A phenylalanine, flanked in sequence by a glutamate and a lysine, lies in a β-strand of the PLAT domain of rabbit polyunsaturated fatty acid lipoxygenase ALOX15. This domain was the target for a 123-residue nanobody.

Target sequence: GVYRVCVSTGASIYAGSKNKVELWLVGQHGEVELGSCLRPTRNKEEEFKVNVSKYLGSLLFVRLRKKHFLKEDAWFCNWISVQALGAAEDKYWFPCYRWVVGDGVQSLPVGTGC

Starting nanobody: DVQLVESGGGLVQPGGSLRLSCAASGRTSSLITMGWFRQAPGKEREFIGAINLNTNIEYYALSEYGRFTISRDNSKNTLYLQMNSLRPEDTAVYYCAARRDRPSFYEEDYDYWGQGTLVTVSS

A model of the two together, with the target as the first chain:
Amino acid sequence: GVYRVCVSTGASIYAGSKNKVELWLVGQHGEVELGSCLRPTRNKEEEFKVNVSKYLGSLLFVRLRKKHFLKEDAWFCNWISVQALGAAEDKYWFPCYRWVVGDGVQSLPVGTGC
Amino acid sequence: DVQLVESGGGLVQPGGSLRLSCAASGRTSSLITMGWFRQAPGKEREFIGAINLNTNIEYYALSEYGRFTISRDNSKNTLYLQMNSLRPEDTAVYYCAARRDRPSFYEEDYDYWGQGTLVTVSS
Repeated sequence: GVYRVCVSTGASIYAGSKNKVELWLVGQHGEVELGSCLRPTRNKEEEFKVNVSKYLGSLLFVRLRKKHFLKEDAWFCNWISVQALGAAEDKYWFPCYRWVVGDGVQSLPVGTGC
Repeated sequence: DVQLVESGGGLVQPGGSLRLSCAASGRTSSLITMGWFRQAPGKEREFIGAINLNTNIEYYALSEYGRFTISRDNSKNTLYLQMNSLRPEDTAVYYCAARRDRPSFYEEDYDYWGQGTLVTVSS
């Protein structure tokens, strides 16, 4: 299926990151790695589409990992949204609203406000 | 040690379609990503889309929603860009790019580049 992914970064002067962010979509029937496709920009909503051949079912979590090569650069992530494109057009919210520091994997469970 | 050659560019009327090709040769077995960028006159080079050659997951810039499709021919190491409903603002030099790592939206992450093929959409 095709998913529209939107990543919102906080507005404060240092909220963006030059570190790469890796993303995974985790659904009822499996997960898929989207790769290192984002360097978050301060005060922006950044969108892209991804075509995933694997059927995931309803989305449960987004996993993210921010990786630094030389220097840590913290990222304030507001939220990530994912919209399935097609007949159902389900939209999922994954609130974050915190500084993402280090290079560990974090999981953002789907929010109840959908 | 990887060579990329684009073809298929040309003049097309608004609303028309083109399919661009990118043939990869050389040491291609370790490539993980192939993708397309374009550069309009006076603008920075912009990402169109890419494919992870191991997972077949396709990635697209949202601005090209629904009009452009990436595909490939495994038997010929060839990447395609199908462009439909072309508009004058699609006029640009289109570049094929490749790298030995996962997809990226950013041109500085790509190691191998073609020479570019010109697409002109004339009203």

All structures and binding effects described here were computed, not measured. Residues are numbered sequentially along each chain, without an antibody numbering scheme, and CDR1 to CDR3 are the binder's variable loops. Each step made one or two replacements in the best design so far, called the parent.

## Step 1: R102H

Carrying R102H, the binder was predicted to bind probably less well than its parent. The replacement exchanged a long, positive CDR3 side chain for a shorter, mostly neutral ring. Neither design could be placed reliably on the target, so contacts offered no explanation. Arginine stayed.

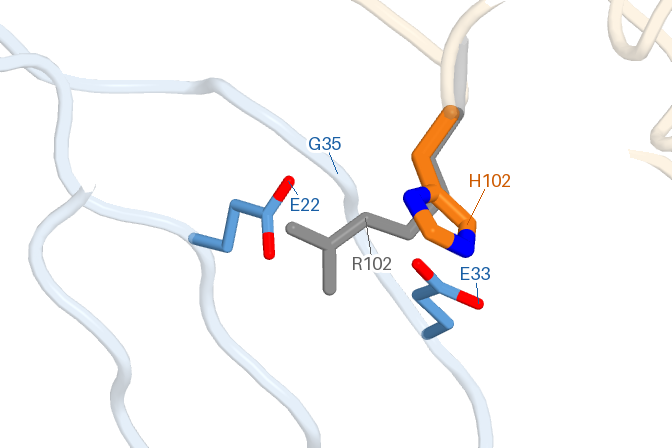
R102H near target Glu22, Glu33 and Gly35, with the old binder laid onto the new pose, the old side chain gray, the new one orange and target residues blue. Each close-up shows one of several predicted models, with close polar atoms joined by dashes; only those that persist from model to model count as bonds in the text.

## Step 2: P103M and D109W

Modeling suggested that, with P103M and D109W, the binder lost affinity. CDR3 gave up a rigid proline and a negative charge for two bulky hydrophobic groups. The binding position remained uncertain, leaving the cause open, and both replacements were discarded.

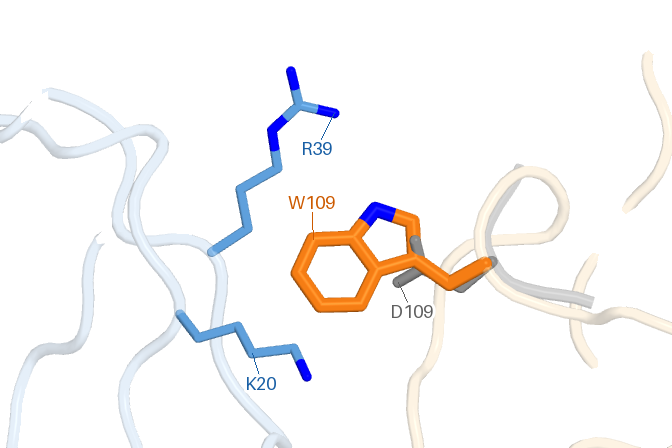
D109W with target Lys20 and Arg39.

## Step 3: I32Y and I57T

For I32Y with I57T, predicted binding improved. A well-defined complex emerged, in which Tyr32 of CDR1 hydrogen-bonded to target Glu33 and Thr57 of CDR2 rested against target Val52. Both replacements added a hydroxyl while keeping some nonpolar surface, which may have suited strands that mix polar and hydrophobic residues. Their contributions could not be separated, and the pair was carried forward.

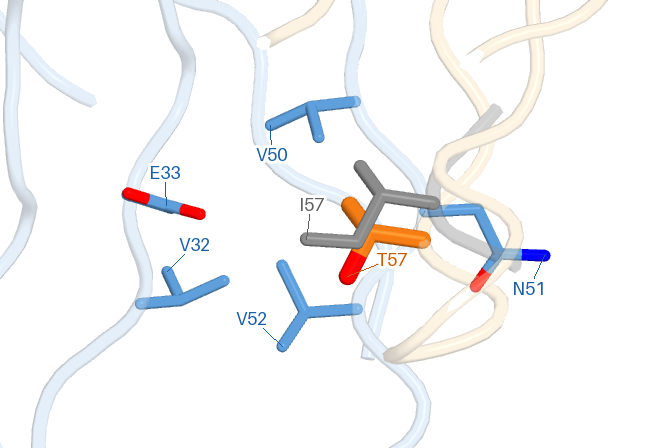
I57T with target Val32, Glu33, Val50, Asn51 and Val52.

## Step 4: S104Y and F105N

With S104Y and F105N, the binder was expected to bind more weakly than the parent. In the parent's CDR3, Ser104 grazed target Ser36 and Phe105 lay against target Phe48. The variant had no dependable pose and was dropped. Crowding by tyrosine or loss of the aromatic contact could each have been responsible.

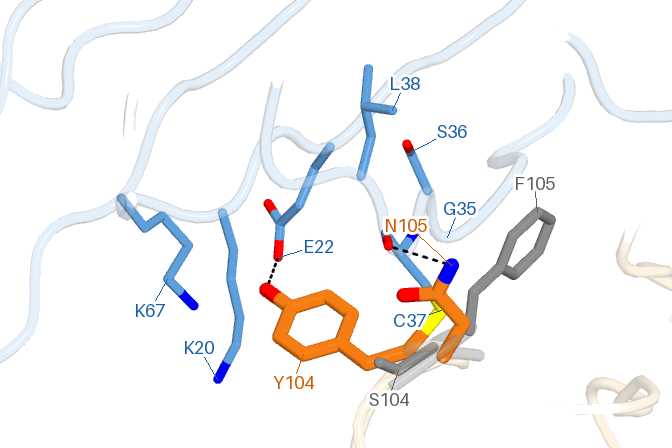
S104Y and F105N amid target residues including Lys20, Ser36 and Cys37.

## Step 5: S104H and Y106W

Upon S104H and Y106W, the modeled binder lost a great deal of affinity. Tyr106 of CDR3 had leaned on target Arg39 and hydrogen-bonded to its backbone, whereas the variant could not be positioned with confidence. Both side chains grew, perhaps beyond the room available. The parent stood.

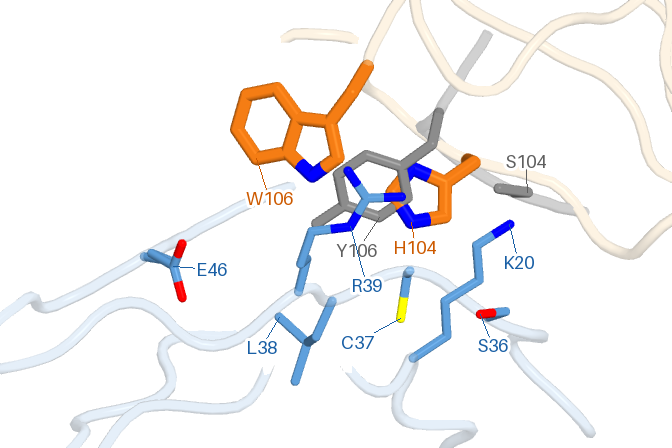
S104H and Y106W near target Lys20, Ser36 through Arg39, and Glu46.

## Step 6: E58I

For E58I, computed binding was essentially unchanged. Glu58 of CDR2 had met target Asn51 through a backbone-to-backbone hydrogen bond, a further hydrogen bond and packing. Isoleucine kept only the backbone bond, suggesting that the glutamate side chain was dispensable. Nearby, binder Tyr59 gained contact with target Phe48, while binder Thr57 left target Val52. The replacement was not adopted.

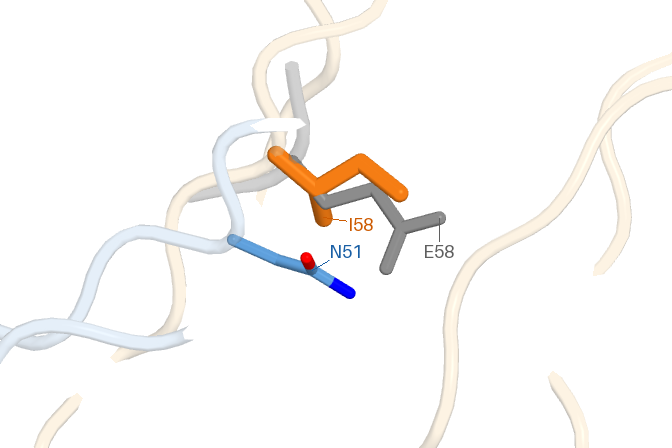
E58I beside target Asn51.

## Step 7: F105Y

Carrying F105Y, the binder was predicted to bind like the parent. Tyrosine preserved the contact with target Phe48, added one with Cys37 and formed a main-chain hydrogen bond with Ser36. Binder Tyr106 reached target Lys20, but binder Thr55 lost its backbone hydrogen bond to target Ser53. The site apparently accepted either aromatic ring, and phenylalanine was retained.

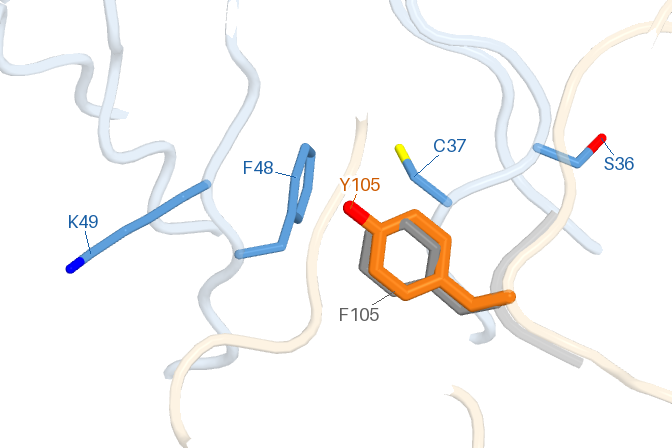
F105Y with target Ser36, Cys37, Phe48 and Lys49.

## Step 8: Y32I and F105Y

Modeling suggested that the binder retained its affinity after Y32I and F105Y. The restored Ile32 gave up the hydrogen bond to target Glu33 and found no steady partner, while binder Tyr105 again met target Cys37 and Phe48. Since F105Y alone had been neutral, the Tyr32 bond seemed to contribute little. The parent was kept.

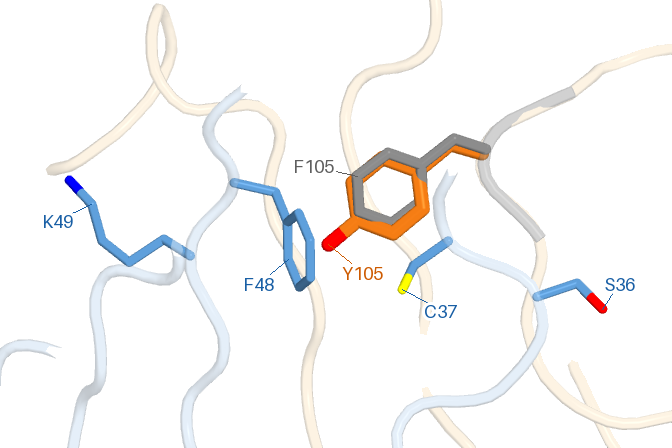
F105Y, in the double variant, with target Ser36, Cys37, Phe48 and Lys49.

## Step 9: Y32I and E58T

For Y32I with E58T, predicted binding deteriorated. The pair removed side chains that had engaged target Glu33 and Asn51, and no reliable pose remained. Each position had tolerated isoleucine earlier, so either threonine suited position 58 poorly or the two losses compounded. Neither replacement was kept.

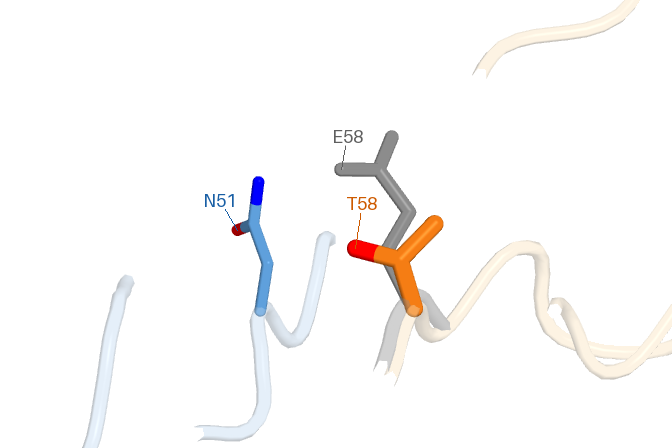
E58T beside target Asn51.

## Step 10: T57L and F105L

With T57L and F105L, the modeled binder probably bound worse than the parent. Its Leu57 spread across target Val32, Val50 and Val52, and its Leu105 still touched target Phe48. However, binder Tyr32, Thr55 and Tyr59 lost hydrogen bonds, and binder Arg99 approached the like-charged target Lys20. The wider hydrophobic contact may have come at the expense of polar fit, and the pair was set aside.

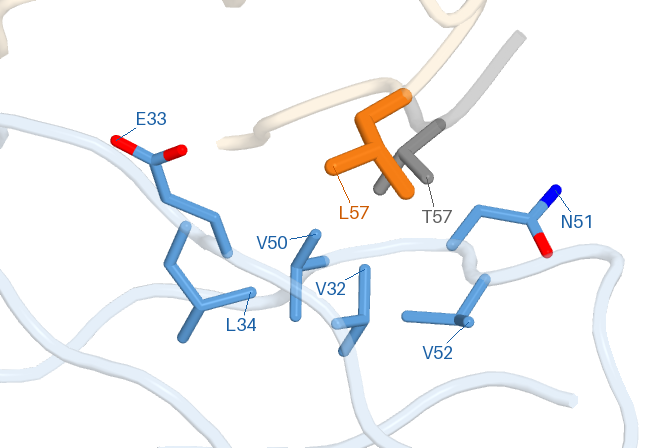
T57L with target Val32 through Leu34 and Val50 through Val52.

## Step 11: E58H and S104T

Upon E58H and S104T, computed affinity held about steady. Binder His58 kept the backbone bond and packing with target Asn51, and binder Thr104, like serine, only brushed target Ser36. A salt bridge formed between binder Glu108 and target Lys20, possibly offsetting one lost between binder Arg102 and target Glu33. The parent remained in place.

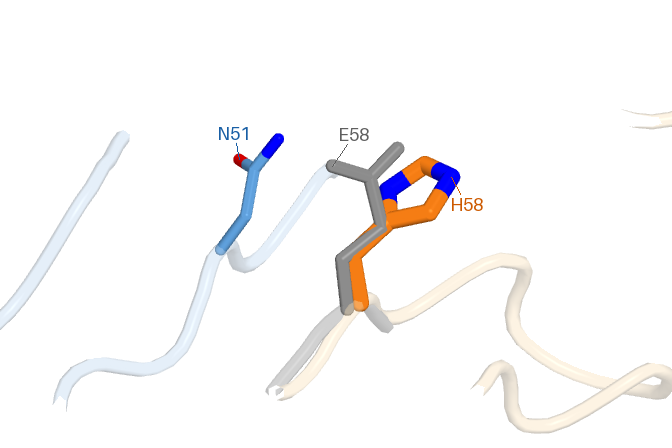
E58H beside target Asn51.

## Step 12: N56L and S104Q

For N56L with S104Q, predicted binding declined. The parent's Asn56 and Ser104 had made only glancing contact with target Asn51 and Ser36, respectively, yet the variant lacked a settled pose and was discarded. Glutamine, like tyrosine and histidine, may have been too large for position 104, although none was tested alone.

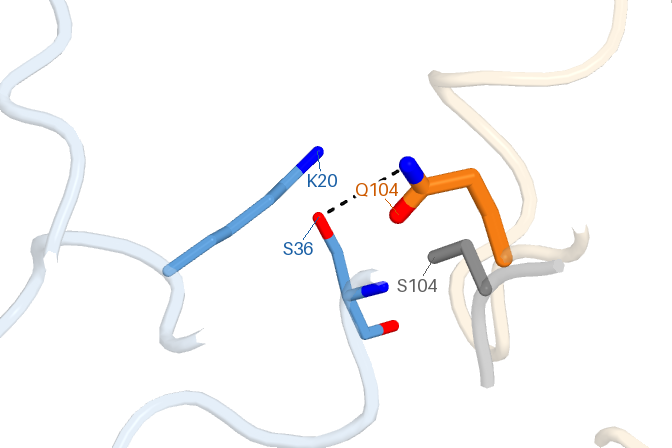
S104Q with target Lys20 and Ser36.

## Step 13: N56G and T57S

Carrying N56G and T57S, the binder was expected to bind much as the parent did. In CDR2, Gly56 skimmed target Ser53, and Ser57 made only light contacts where threonine had pressed against target Val52. Binder Tyr106 and Glu108 both gained contact with target Lys20, which may have compensated. The pair was not carried forward.

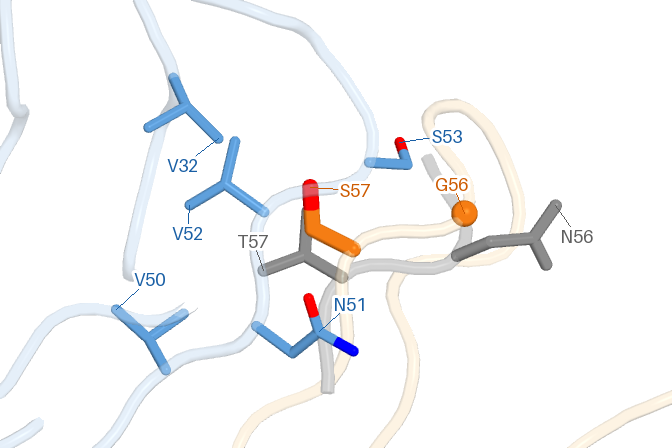
T57S and N56G with target Val32 and Val50 through Ser53.

## Step 14: R102N and Y106Q

Modeling suggested that R102N and Y106Q cost the binder affinity. Its Arg102 had formed salt bridges with target Glu22 and Glu33, despite the nearby positive charges of target Arg65 and Lys67. Neutral asparagine could not supply those bridges, and glutamine lacked the ring that had lain along target Arg39. Either loss might explain why the pose became uncertain. Both original residues stayed.

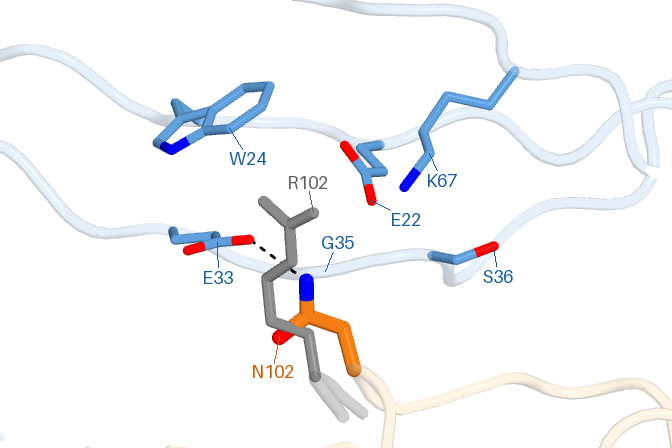
R102N amid target residues including Glu22, Trp24, Glu33 and Lys67.

## Step 15: T57K and F105I

For T57K with F105I, predicted binding deteriorated sharply. A long, charged side chain replaced the threonine beside target Val52, and a branched aliphatic one replaced the aromatic partner of target Phe48. Both were plausible mismatches, but no trustworthy pose was available to distinguish them. The variant was rejected.

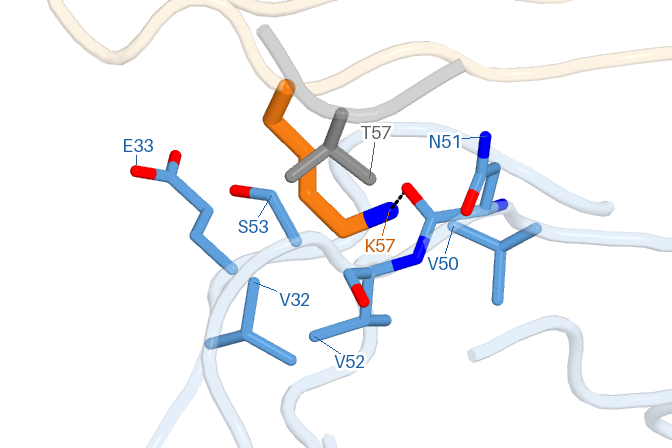
T57K with target Val32, Glu33 and Val50 through Ser53.

## Step 16: T33V and N54R

With T33V and N54R, the binder was predicted to bind far better than the parent. Neither position, in CDR1 and CDR2 respectively, touched the target steadily before or after, so direct contacts did not explain the gain. Elsewhere, binder Pro103 settled against target Glu33 and Gly35, binder Arg102 left that glycine, and binder Tyr106 met target Lys20. An indirect effect on loop shape was possible, though attributable to neither replacement alone. Both entered the new parent.

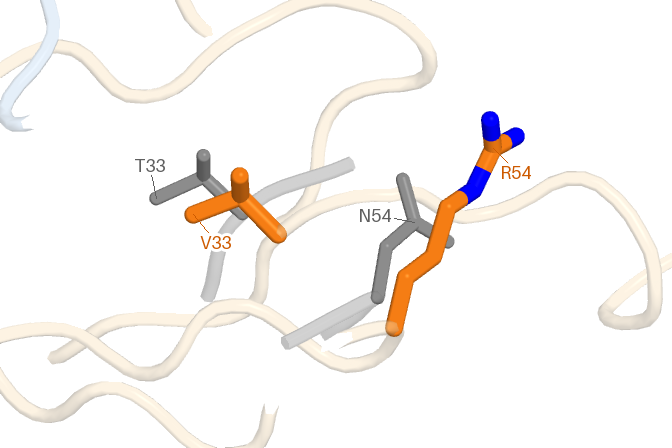
T33V and N54R, with no target residue close enough to be drawn.

## Step 17: Y32I

Upon Y32I, the modeled binder gained affinity. The hydrogen bond to target Glu33 disappeared and isoleucine made no lasting contact, while the binder's framework Tyr65 came against target Lys49. The same reversion had brought no gain in steps 8 and 9, so its benefit was probably indirect and dependent on the surrounding sequence. This variant became the parent.

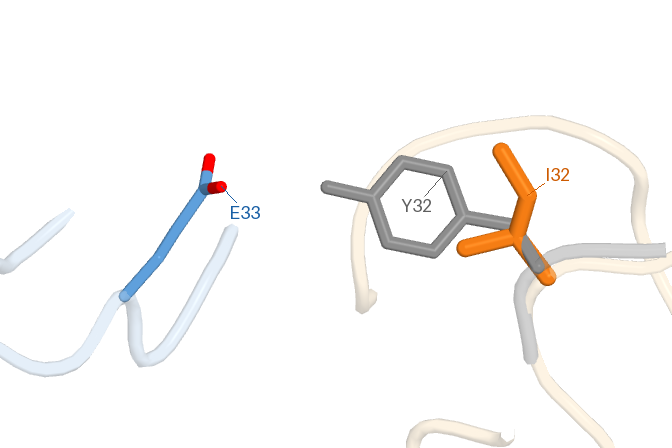
Y32I with target Glu33.

## Step 18: T55R and T57S

For T55R with T57S, computed binding fell steeply. Binder Arg55 lost the backbone hydrogen bond to target Ser53, which passed to binder Asn56. Binder Ser57 only grazed the target where threonine had packed against target Val32 and Val52, and binder Glu58 lost its hold on target Asn51, including the backbone pairing. T57S had been tolerated in step 13, which cast suspicion on arginine or the combination, although the parent had since changed. The pair was discarded.

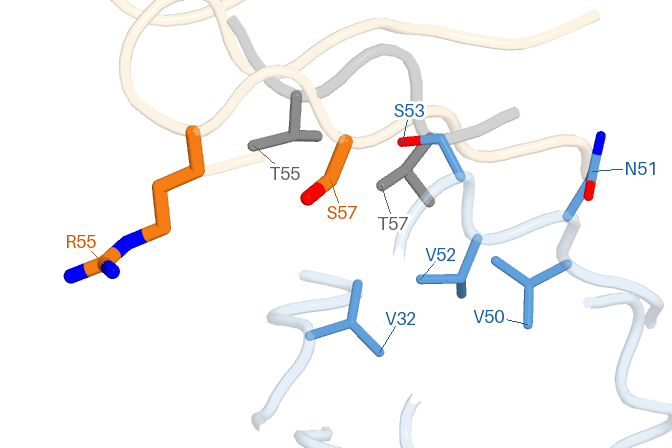
T57S and T55R with target Val32 and Val50 through Ser53.

## The resulting design

The best design came from step 17. It differed from the start by T33V, N54R and I57T, and was predicted to bind far better, through a confidently modeled interface.

Final sequence: DVQLVESGGGLVQPGGSLRLSCAASGRTSSLIVMGWFRQAPGKEREFIGAINLRTNTEYYALSEYGRFTISRDNSKNTLYLQMNSLRPEDTAVYYCAARRDRPSFYEEDYDYWGQGTLVTVSS

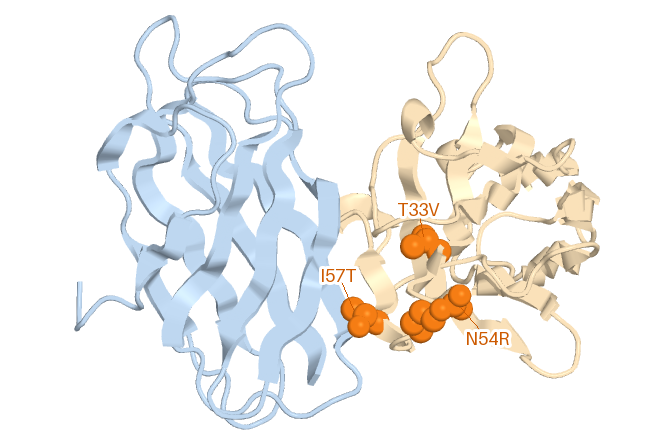
The final complex, with the target pale blue, the binder pale orange and side chains that differ from the start as orange spheres.

The predictions favored a binder that paired its backbone with two target strands. Along one, binder Glu58 and Tyr60 bonded to target Asn51 and Lys49, with binder Thr55 reaching target Ser53 just beyond. Along the other, binder Pro103 and Phe105 bonded to target Ser36. Binder Tyr59 spanned the two, touching target Leu34 and Val50.

Among binder side chains, the predictions favored a compact threonine at 57 against the target's valines, a small residue at 104, phenylalanine or tyrosine at 105 against target Phe48, and tyrosine at 106 along target Arg39. Charges were largely complementary: binder Arg102 faced target Glu22 and Glu33, while binder Glu108 and Asp109 faced target Lys20. Position 58 accepted isoleucine or histidine. Outside direct contact, binder Val33 and Arg54 were favored together, and Ile32 in their company.

The changes to avoid, inferred largely from paired replacements, were bulk at 104, nonaromatic residues at 105, long positive side chains at 55 or 57, and removal of the binder's Arg102 or Tyr106.